The target was the protein component of ribonuclease P, the enzyme that trims the 5′ leader from precursor tRNAs, from Candidatus Magasanikbacteria. Its site combined a patch of β-sheet with neighbouring loops and the edges of helices, and the binder was a nanobody, numbered here sequentially along the chain. All structures and outcomes were computed, and none was checked by experiment.

Target sequence: MLKKTHRLRKSKDYKRLVQNSRSYRFGALSVRVKPNQKNITRVGVVAGIAISKKAVVRNRVRRQLQEIMRLFLKEEKVRQGFDIMVRPDARAISLSYDKLRETLGNILQKVGVYAN

Starting nanobody: QVQLVETGGGLVQPGGSLKLSCAASGSTVSNYIMGWYRQAPGKQRELVATMASESLTNSEDSVKGRFTISRDNAKNTVYLQMNSLKPEDTAVYYCNALSTTYTANSYWGQGTQVTVSS

A model of the two together, with the target as the first chain:
């Protein structure tokens, strides 16, 4: 689970992110990123009903992506100072953890917030 | 460690334009989240615009559409293009470099005065 300081939680912060960033897609994942001037990266995963009507499925995918981001932050693979929103689509349900991790790493590198 | 020097401030009429420069030395601007802040008399310093890369920028609502942050990596310089200036934009403008590493460091320039007056 992401540490509280790394969580993008308030609806106001999500709204500002959506209004002030573009969406980057790679495979079954998309992200939105903007600088936040807080010297700490905050992450939110939005697994909406579009990926599955079943809450248990949405929660499983959400928790997998949260864990991947937690490990990226722990391993210092993600630069600090950004708000990041991660959004899976329905194809994410059938991907392995390793494939989700690879895909998310590729997006973060493409947008310029991956450290290595 | 990076050192920052702002230039380009001055007196301008409402509706006018100015371009601020922030020359950096000691490190490259692309390693930082670069920012412009301003402080009007009696007010707190407030964020105006930020830039982590050409595609990762943000401007605050009060200046959106009027102010544009940009950079020239070859000159190691960050800019703030200010158009359609209003008296409310009168302030000292500061350049800031925020480290993106896990040992947070922030560096400030000395500021440059912008005065918008008829």
């Amino acid at each position: 689970m992401l540490k509280k300081t790394h969580r993008l939680r308030k609806s106001k912060d999500y709204k500002r992110l959506v209004q002030n960033s573009r969406s980057y897609r790679f495979g079954a994942l998309s992200v939105r990123v903007k600088p936040n001037q807080k010297n700490i990266t905050r992450v939110g995963v939005v697994a909406g009903i579009a990926i599955s009507k079943k809450a248990v499925v949405r929660n499983r995918v959400r928790r997998q992506l949260q864990e991947i981001m937690r490990l990226f932050l722990k391993e210092e693979k993600v630069r600090q100072g950004f708000d990041i929103m991660v959004r899976p689509d329905a194809r994410a349900i059938s991907l392995s953890y390793d494939k989700l991790r690879e895909t998310l790493g590729n997006i973060l590198q493409k947008v310029g917030v991956y450290a290595n | 460690q990076v050192q920052l020097v702002e230039t380009g401030g001055g007196l301008v009429q409402p509706g006018g334009s100015l371009k601020l420069s922030c020359a950096a030395s000691g490190s490259t601007v692309s390693n930082y989240i670069m920012g412009w802040y301003r402080q009007a008399p009696g007010k707190q310093r407030e964020l105006v615009a930020t830039m982590a890369s050409e595609s990762l920028t943000n401007s605050e609502d009060s200046v959106k559409g009027r102010f544009t942050i940009s950079r020239d990596n070859a000159k190691n310089t960050v800019y703030l293009q200010m158009n359609s200036l209003k008296p409310e934009d009168t302030a000292v403008y500061y350049c800031n470099a925020l480290s993106t590493t896990y040992t947070a460091n922030s560096y400030w320039g000395q500021g440059t005065q912008v005065t918008v007056s008829s």

In the starting model, the binder's CDR1 and CDR2 lay against target Val33, Pro35, Gln37 and Phe82, while CDR3 reached Asn39 and the loop around Arg79. Each mutant was compared with the parent sequence, meaning the best design up to that point.

Binding after changing the binder's tyrosine 102 to histidine was predicted to be much weaker. In CDR3, Tyr102 had packed against target Glu76, Val78 and Gln80, hydrogen bonding to Gln80 and to the backbone of Leu73 and Val78. The mutant could not be placed reliably, perhaps because the shorter ring could not span those partners.

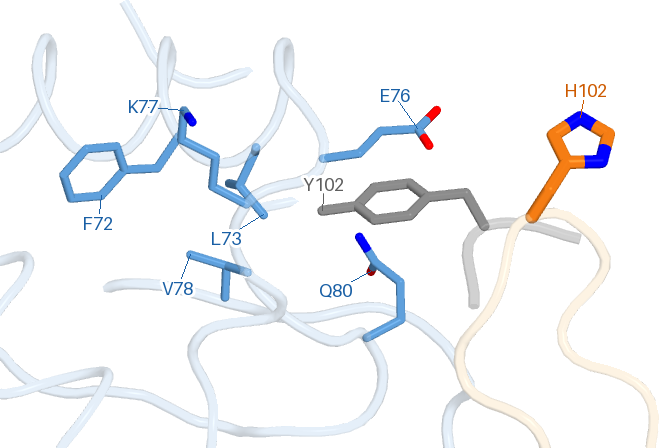
Tyrosine 102 to histidine, overlaid on the parent pose near target Leu73, Glu76, Val78 and Gln80, with the old side chain gray, the new one orange and target residues blue. Dashes in these pictures mark polar contacts in a single prediction; the text goes by what most predictions agree on, which may be fewer bonds.

For serine 55 to glycine, in CDR2, the computed verdict was a large loss. Ser55 had only grazed target Tyr24, yet the mutant had no dependable pose. So light a contact hardly explained this, though glycine may have loosened the loop.

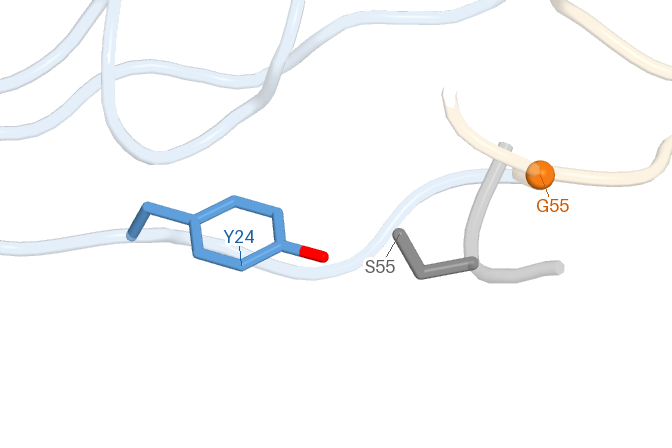
Serine 55 to glycine, overlaid on the parent pose beside target Tyr24.

If tested, serine 30 to aspartate would be expected to fall behind the parent sequence. This CDR1 serine had just brushed target Arg79. An acid might seem a natural partner for arginine, but no convincing pose emerged, and the contacts did not say why.

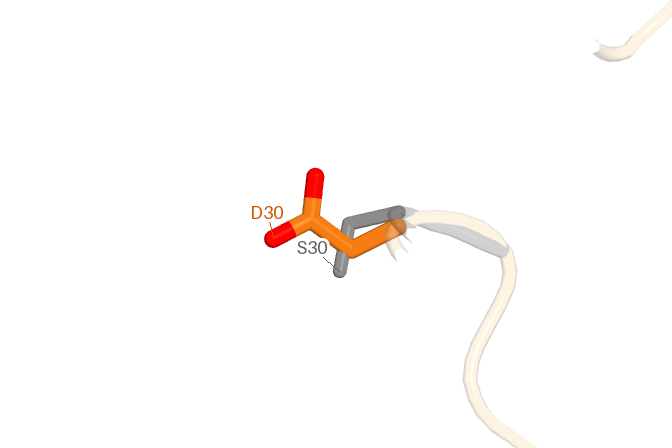
Serine 30 to aspartate, overlaid on the parent pose, with no target residue near enough to draw.

Predicted binding after isoleucine 33 to lysine was far weaker. Ile33, in CDR1, had rested on target Pro35, Gly81 and Phe82, and the lysine mutant's placement was uncertain. A flexible, charged side chain probably suited this nonpolar patch poorly.

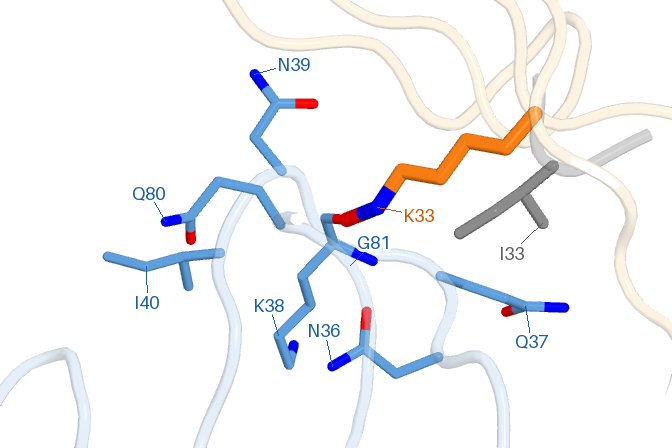
Isoleucine 33 to lysine, near target Asn36, Gln37, Asn39, Gln80 and Gly81.

Isoleucine 33 to leucine was judged a large loss in the calculation. Leucine kept the size and hydrophobicity but gave no trustworthy pose. I inferred that the patch at target Pro35 and Phe82, or the binder's own backbone, preferred isoleucine's β-branched shape.

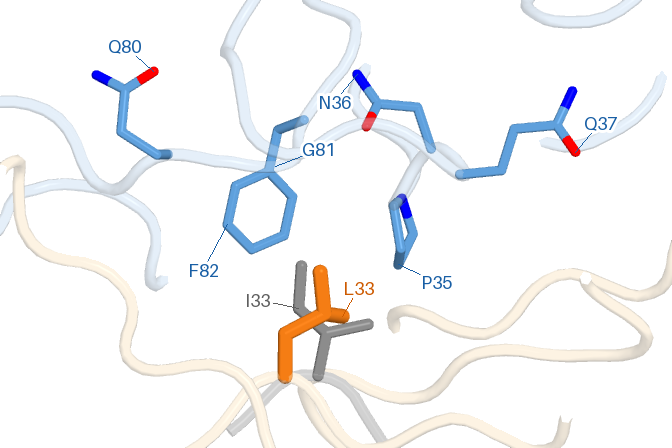
Isoleucine 33 to leucine, near target Pro35, Gly81 and Phe82.

Tyrosine 102 to glutamate was expected to come out about level with the parent sequence. The nanobody adopted a different pose, however, with Glu102 only skimming target Arg25 and Arg91. The tie therefore did not show that glutamate could replace tyrosine against the Glu76–Gln80 loop, and the change was not kept.

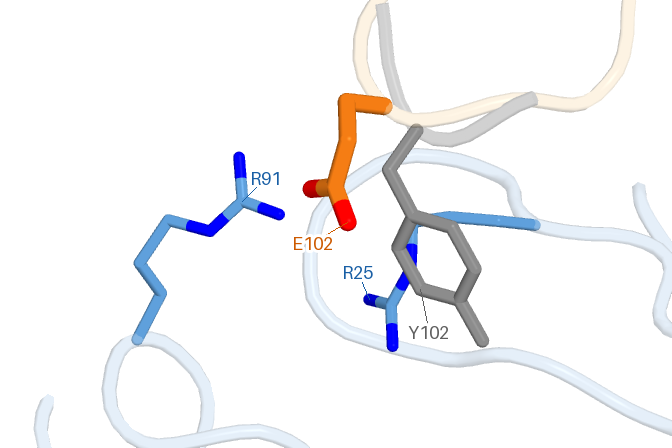
Tyrosine 102 to glutamate, with the old binder overlaid on the new pose near target Arg25 and Arg91.

With alanine 52 changed to leucine, modelled binding was much weaker. The methyl group of Ala52, in CDR2, had sat against target Phe82, and the mutant found no reliable placement. There was probably too little room for a larger side chain.

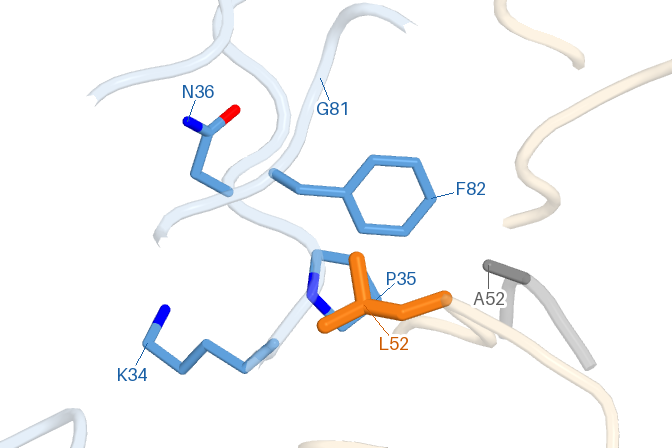
Alanine 52 to leucine, overlaid on the parent pose near target Pro35, Gly81 and Phe82.

The predicted verdict on tyrosine 102 to glutamine was a heavy loss. Glutamine could offer hydrogen bonds but had no ring to lay against target Glu76, Val78 and Gln80, and the pose became uncertain. None of the replacements so far had convincingly held the tyrosine's place on this loop.

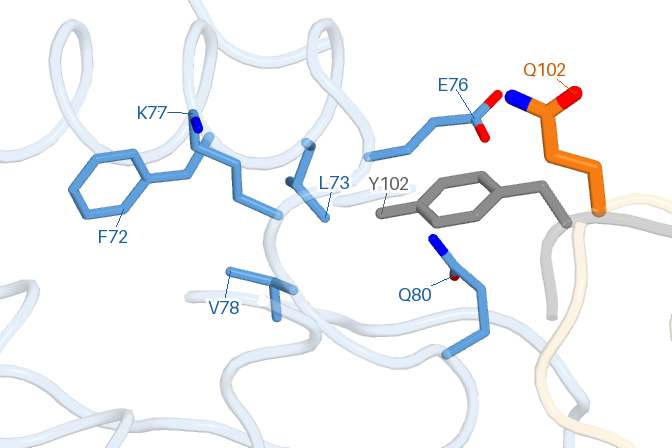
Tyrosine 102 to glutamine, overlaid on the parent pose near target Leu73, Glu76, Val78 and Gln80.

Put to the test, alanine 52 to methionine would be expected to trail the parent sequence by a long way. Methionine is more pliable than leucine, but it too left the pose unresolved, supporting the idea of a tight space against target Phe82.

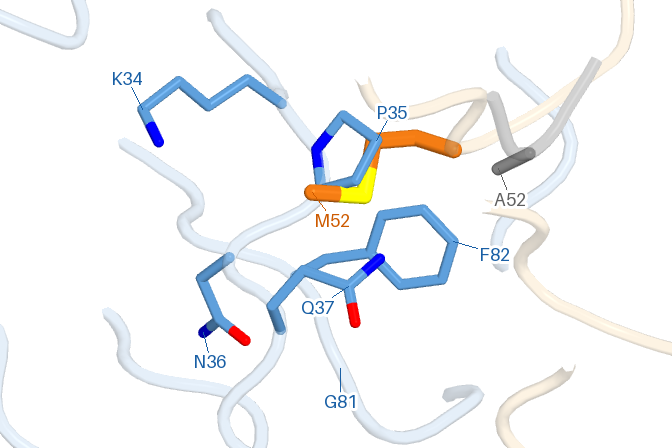
Alanine 52 to methionine, overlaid on the parent pose near target Pro35, Gln37 and Phe82.

Binding after threonine 50 to asparagine was predicted to be much stronger. Thr50, in CDR2, had simply packed against target Gln37, whereas Asn50 lay on Pro35 and hydrogen bonded to the backbone of Asn36. Nearby, binder Leu56 gained contact with target Val111, and binder Asn58 with Pro35. The amide seemed to give CDR2 an anchor on exposed main chain, seating the loop more fully. This mutant became the parent sequence.

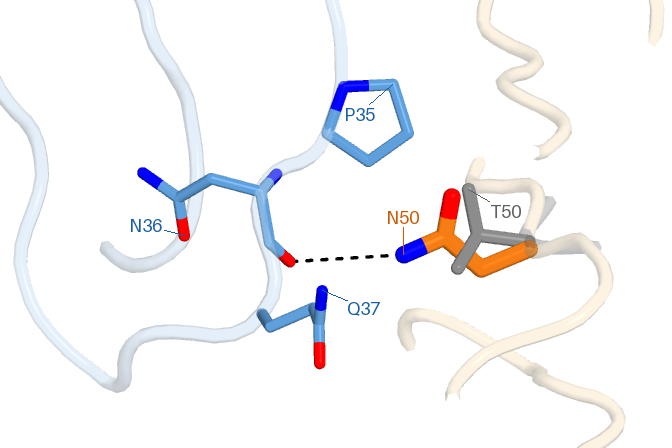
Threonine 50 to asparagine, beside target Pro35, Asn36 and Gln37.

On this new background, serine 55 to glycine was computed to be a large loss. Ser55 had by now formed a hydrogen bond to target Tyr24, while glycine kept no stable contact. Binder Glu60 gained a salt bridge to target Arg16, but CDR3 lost the hydrogen bonds from Thr100 to target Arg79 and from Tyr102 to the Leu73 backbone. Since glycine had also fared poorly when the serine scarcely touched the target, loop shape may have mattered alongside the hydrogen bond.

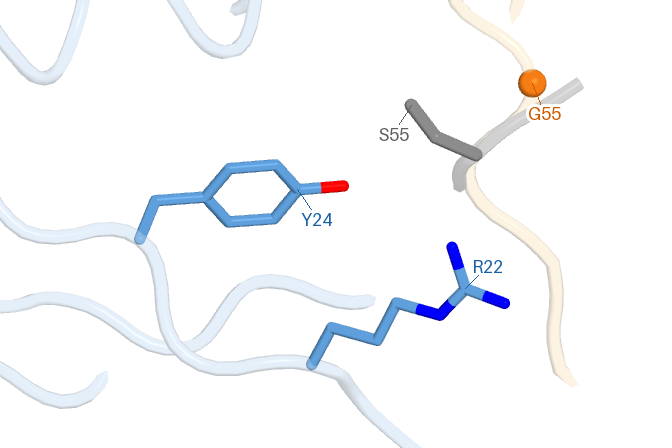
Serine 55 to glycine, near target Arg22 and Tyr24.

Asparagine 58 to aspartate was expected to run about even with the parent sequence. Asn58, in CDR2, had hydrogen bonded to target Lys34 and packed on Lys34 and Pro35. Aspartate stayed against Lys34 and formed salt bridges with it and Arg16. Binder Ile33 and Tyr37 picked up contacts with target Gln37, and the hydrogen bond from Asn50 moved from the backbone of Asn36 to that of Pro35. The charge pairs brought no net benefit, possibly because they competed with water, and the parent was retained.

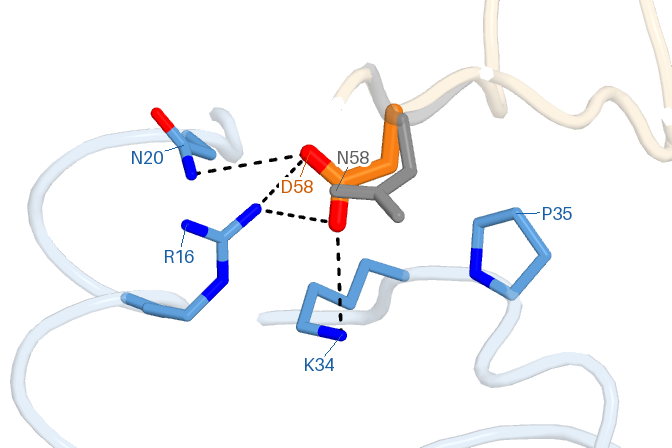
Asparagine 58 to aspartate, near target Arg16, Asn20, Lys34 and Pro35.

Modelled binding after asparagine 58 to arginine was far weaker. The asparagine's fit against target Lys34 and Pro35 gave way to an uncertain pose. A long, positive side chain was probably unwelcome so close to Lys34 and Arg16.

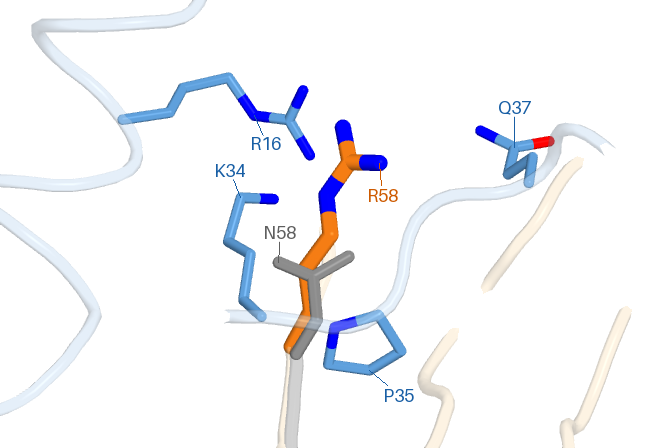
Asparagine 58 to arginine, overlaid on the parent pose near target Arg16, Lys34 and Pro35.

For leucine 98 to serine, the computed verdict was a gain. Leu98, in CDR3, had packed against target Asn39, and Ser98 hydrogen bonded to it instead. A small hydroxyl appeared to suit this polar neighbour better than a bulky hydrocarbon, even though binder Ala104 lost its contact with Asn39 and Tyr102 its bond to the Leu73 backbone. The change was carried forward with Asn50 in the new parent sequence.

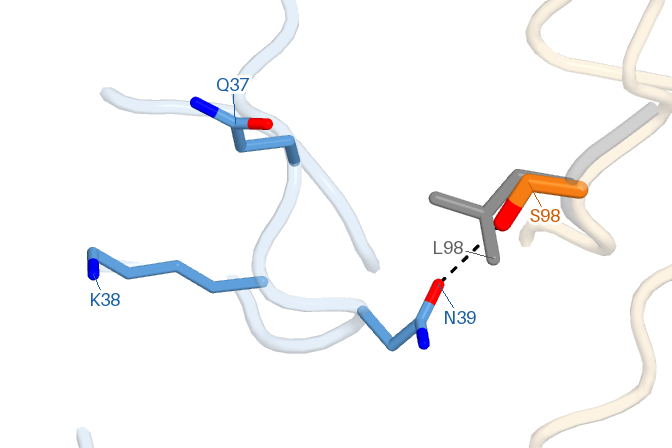
Leucine 98 to serine, beside target Gln37, Lys38 and Asn39.

If tested, asparagine 58 to alanine would be expected to roughly match the parent sequence. In this parent, Asn58 only packed against target Lys34 and Pro35, and alanine did the same. The position seemed to need little more than a compact side chain without positive charge. Asparagine stayed.

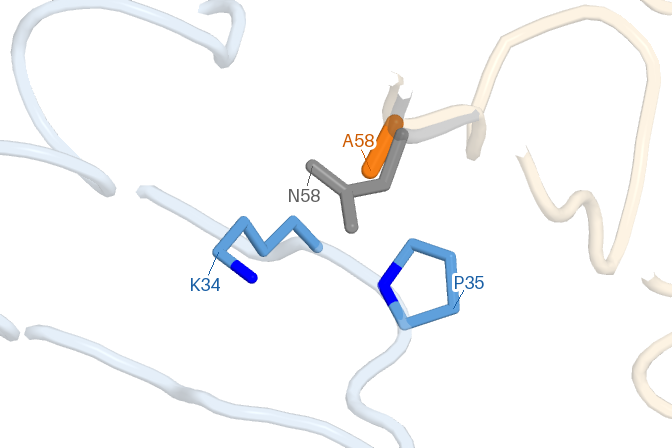
Asparagine 58 to alanine, beside target Lys34 and Pro35.

Binding after threonine 100 to valine was predicted to be much weaker. Thr100, in CDR3, had hydrogen bonded to target Arg79 and packed against Arg79 and Phe82. Valine kept the packing on Arg79 and a main-chain hydrogen bond with target Gln80, but lost both the bond to Arg79 and the Phe82 contact. The two side chains are nearly the same shape, which pointed to the hydroxyl as the important feature.

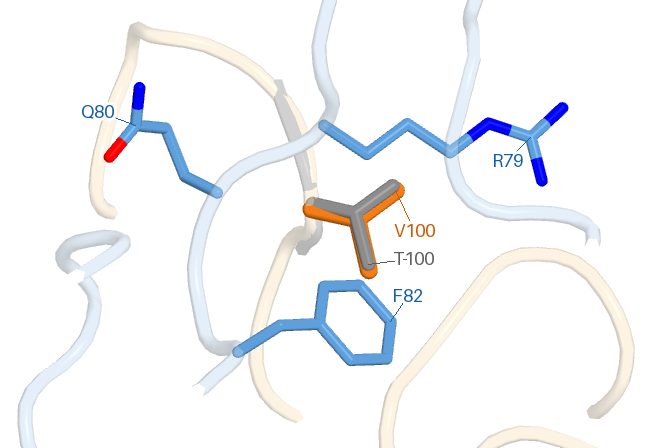
Threonine 100 to valine, beside target Arg79, Gln80 and Phe82.

Tyrosine 102 to tryptophan was judged a loss in the prediction. Trp102 packed against target His6, Leu73, Glu76 and Gln80, but gave up the tyrosine's packing on Val78 and its hydrogen bonds to Gln80 and the Val78 backbone. In this pose, extra aromatic surface apparently could not make up for the phenol's combination of fit and hydrogen bonding.

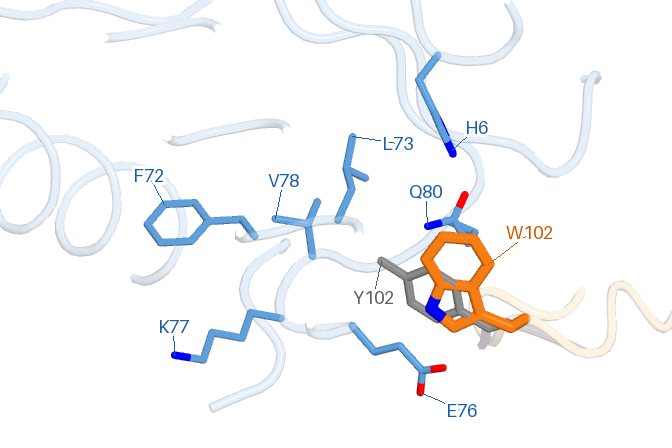
Tyrosine 102 to tryptophan, near target His6, Leu73, Glu76, Val78 and Gln80.

The best design overall carried two changes, threonine 50 to asparagine and leucine 98 to serine. It was predicted to bind far better than the starting nanobody, with a confidently modelled interface.

Final nanobody: QVQLVETGGGLVQPGGSLKLSCAASGSTVSNYIMGWYRQAPGKQRELVANMASESLTNSEDSVKGRFTISRDNAKNTVYLQMNSLKPEDTAVYYCNASSTTYTANSYWGQGTQVTVSS

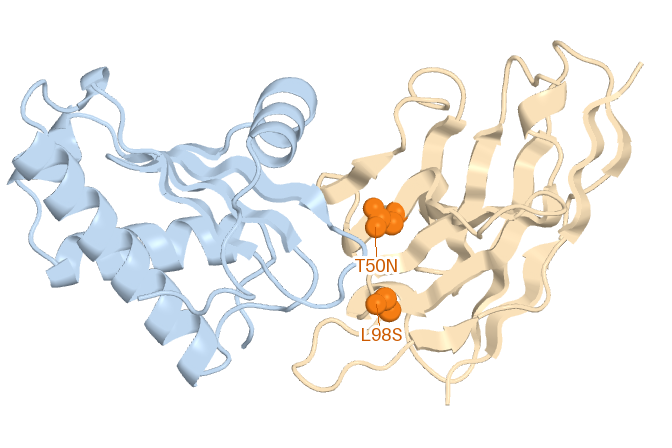
The whole final complex, with the target pale blue, the binder pale orange and the side chains changed from the start as orange spheres.

Taken together, the predictions favored a close nonpolar fit surrounded by well-placed, neutral hydrogen-bonding groups. The target's Pro35–Phe82 patch was best met by isoleucine at binder position 33 and a small alanine at 52, with binder Leu56 covering target Val33 and Val111. Around that core, they favored Asn50 for the target's Asn36 backbone, Ser55 for Tyr24, Ser98 for Asn39, Thr100 for Arg79, and Tyr102 for the loop from Glu76 to Gln80. Binder position 58 was more forgiving, accepting asparagine, aspartate or alanine. The things to avoid were bulk at 52, lysine or even leucine at 33, arginine at 58, glycine at 55, aspartate at 30, loss of the hydroxyl at 100, and replacement of Tyr102, where the only substitute to hold level did so in a different pose.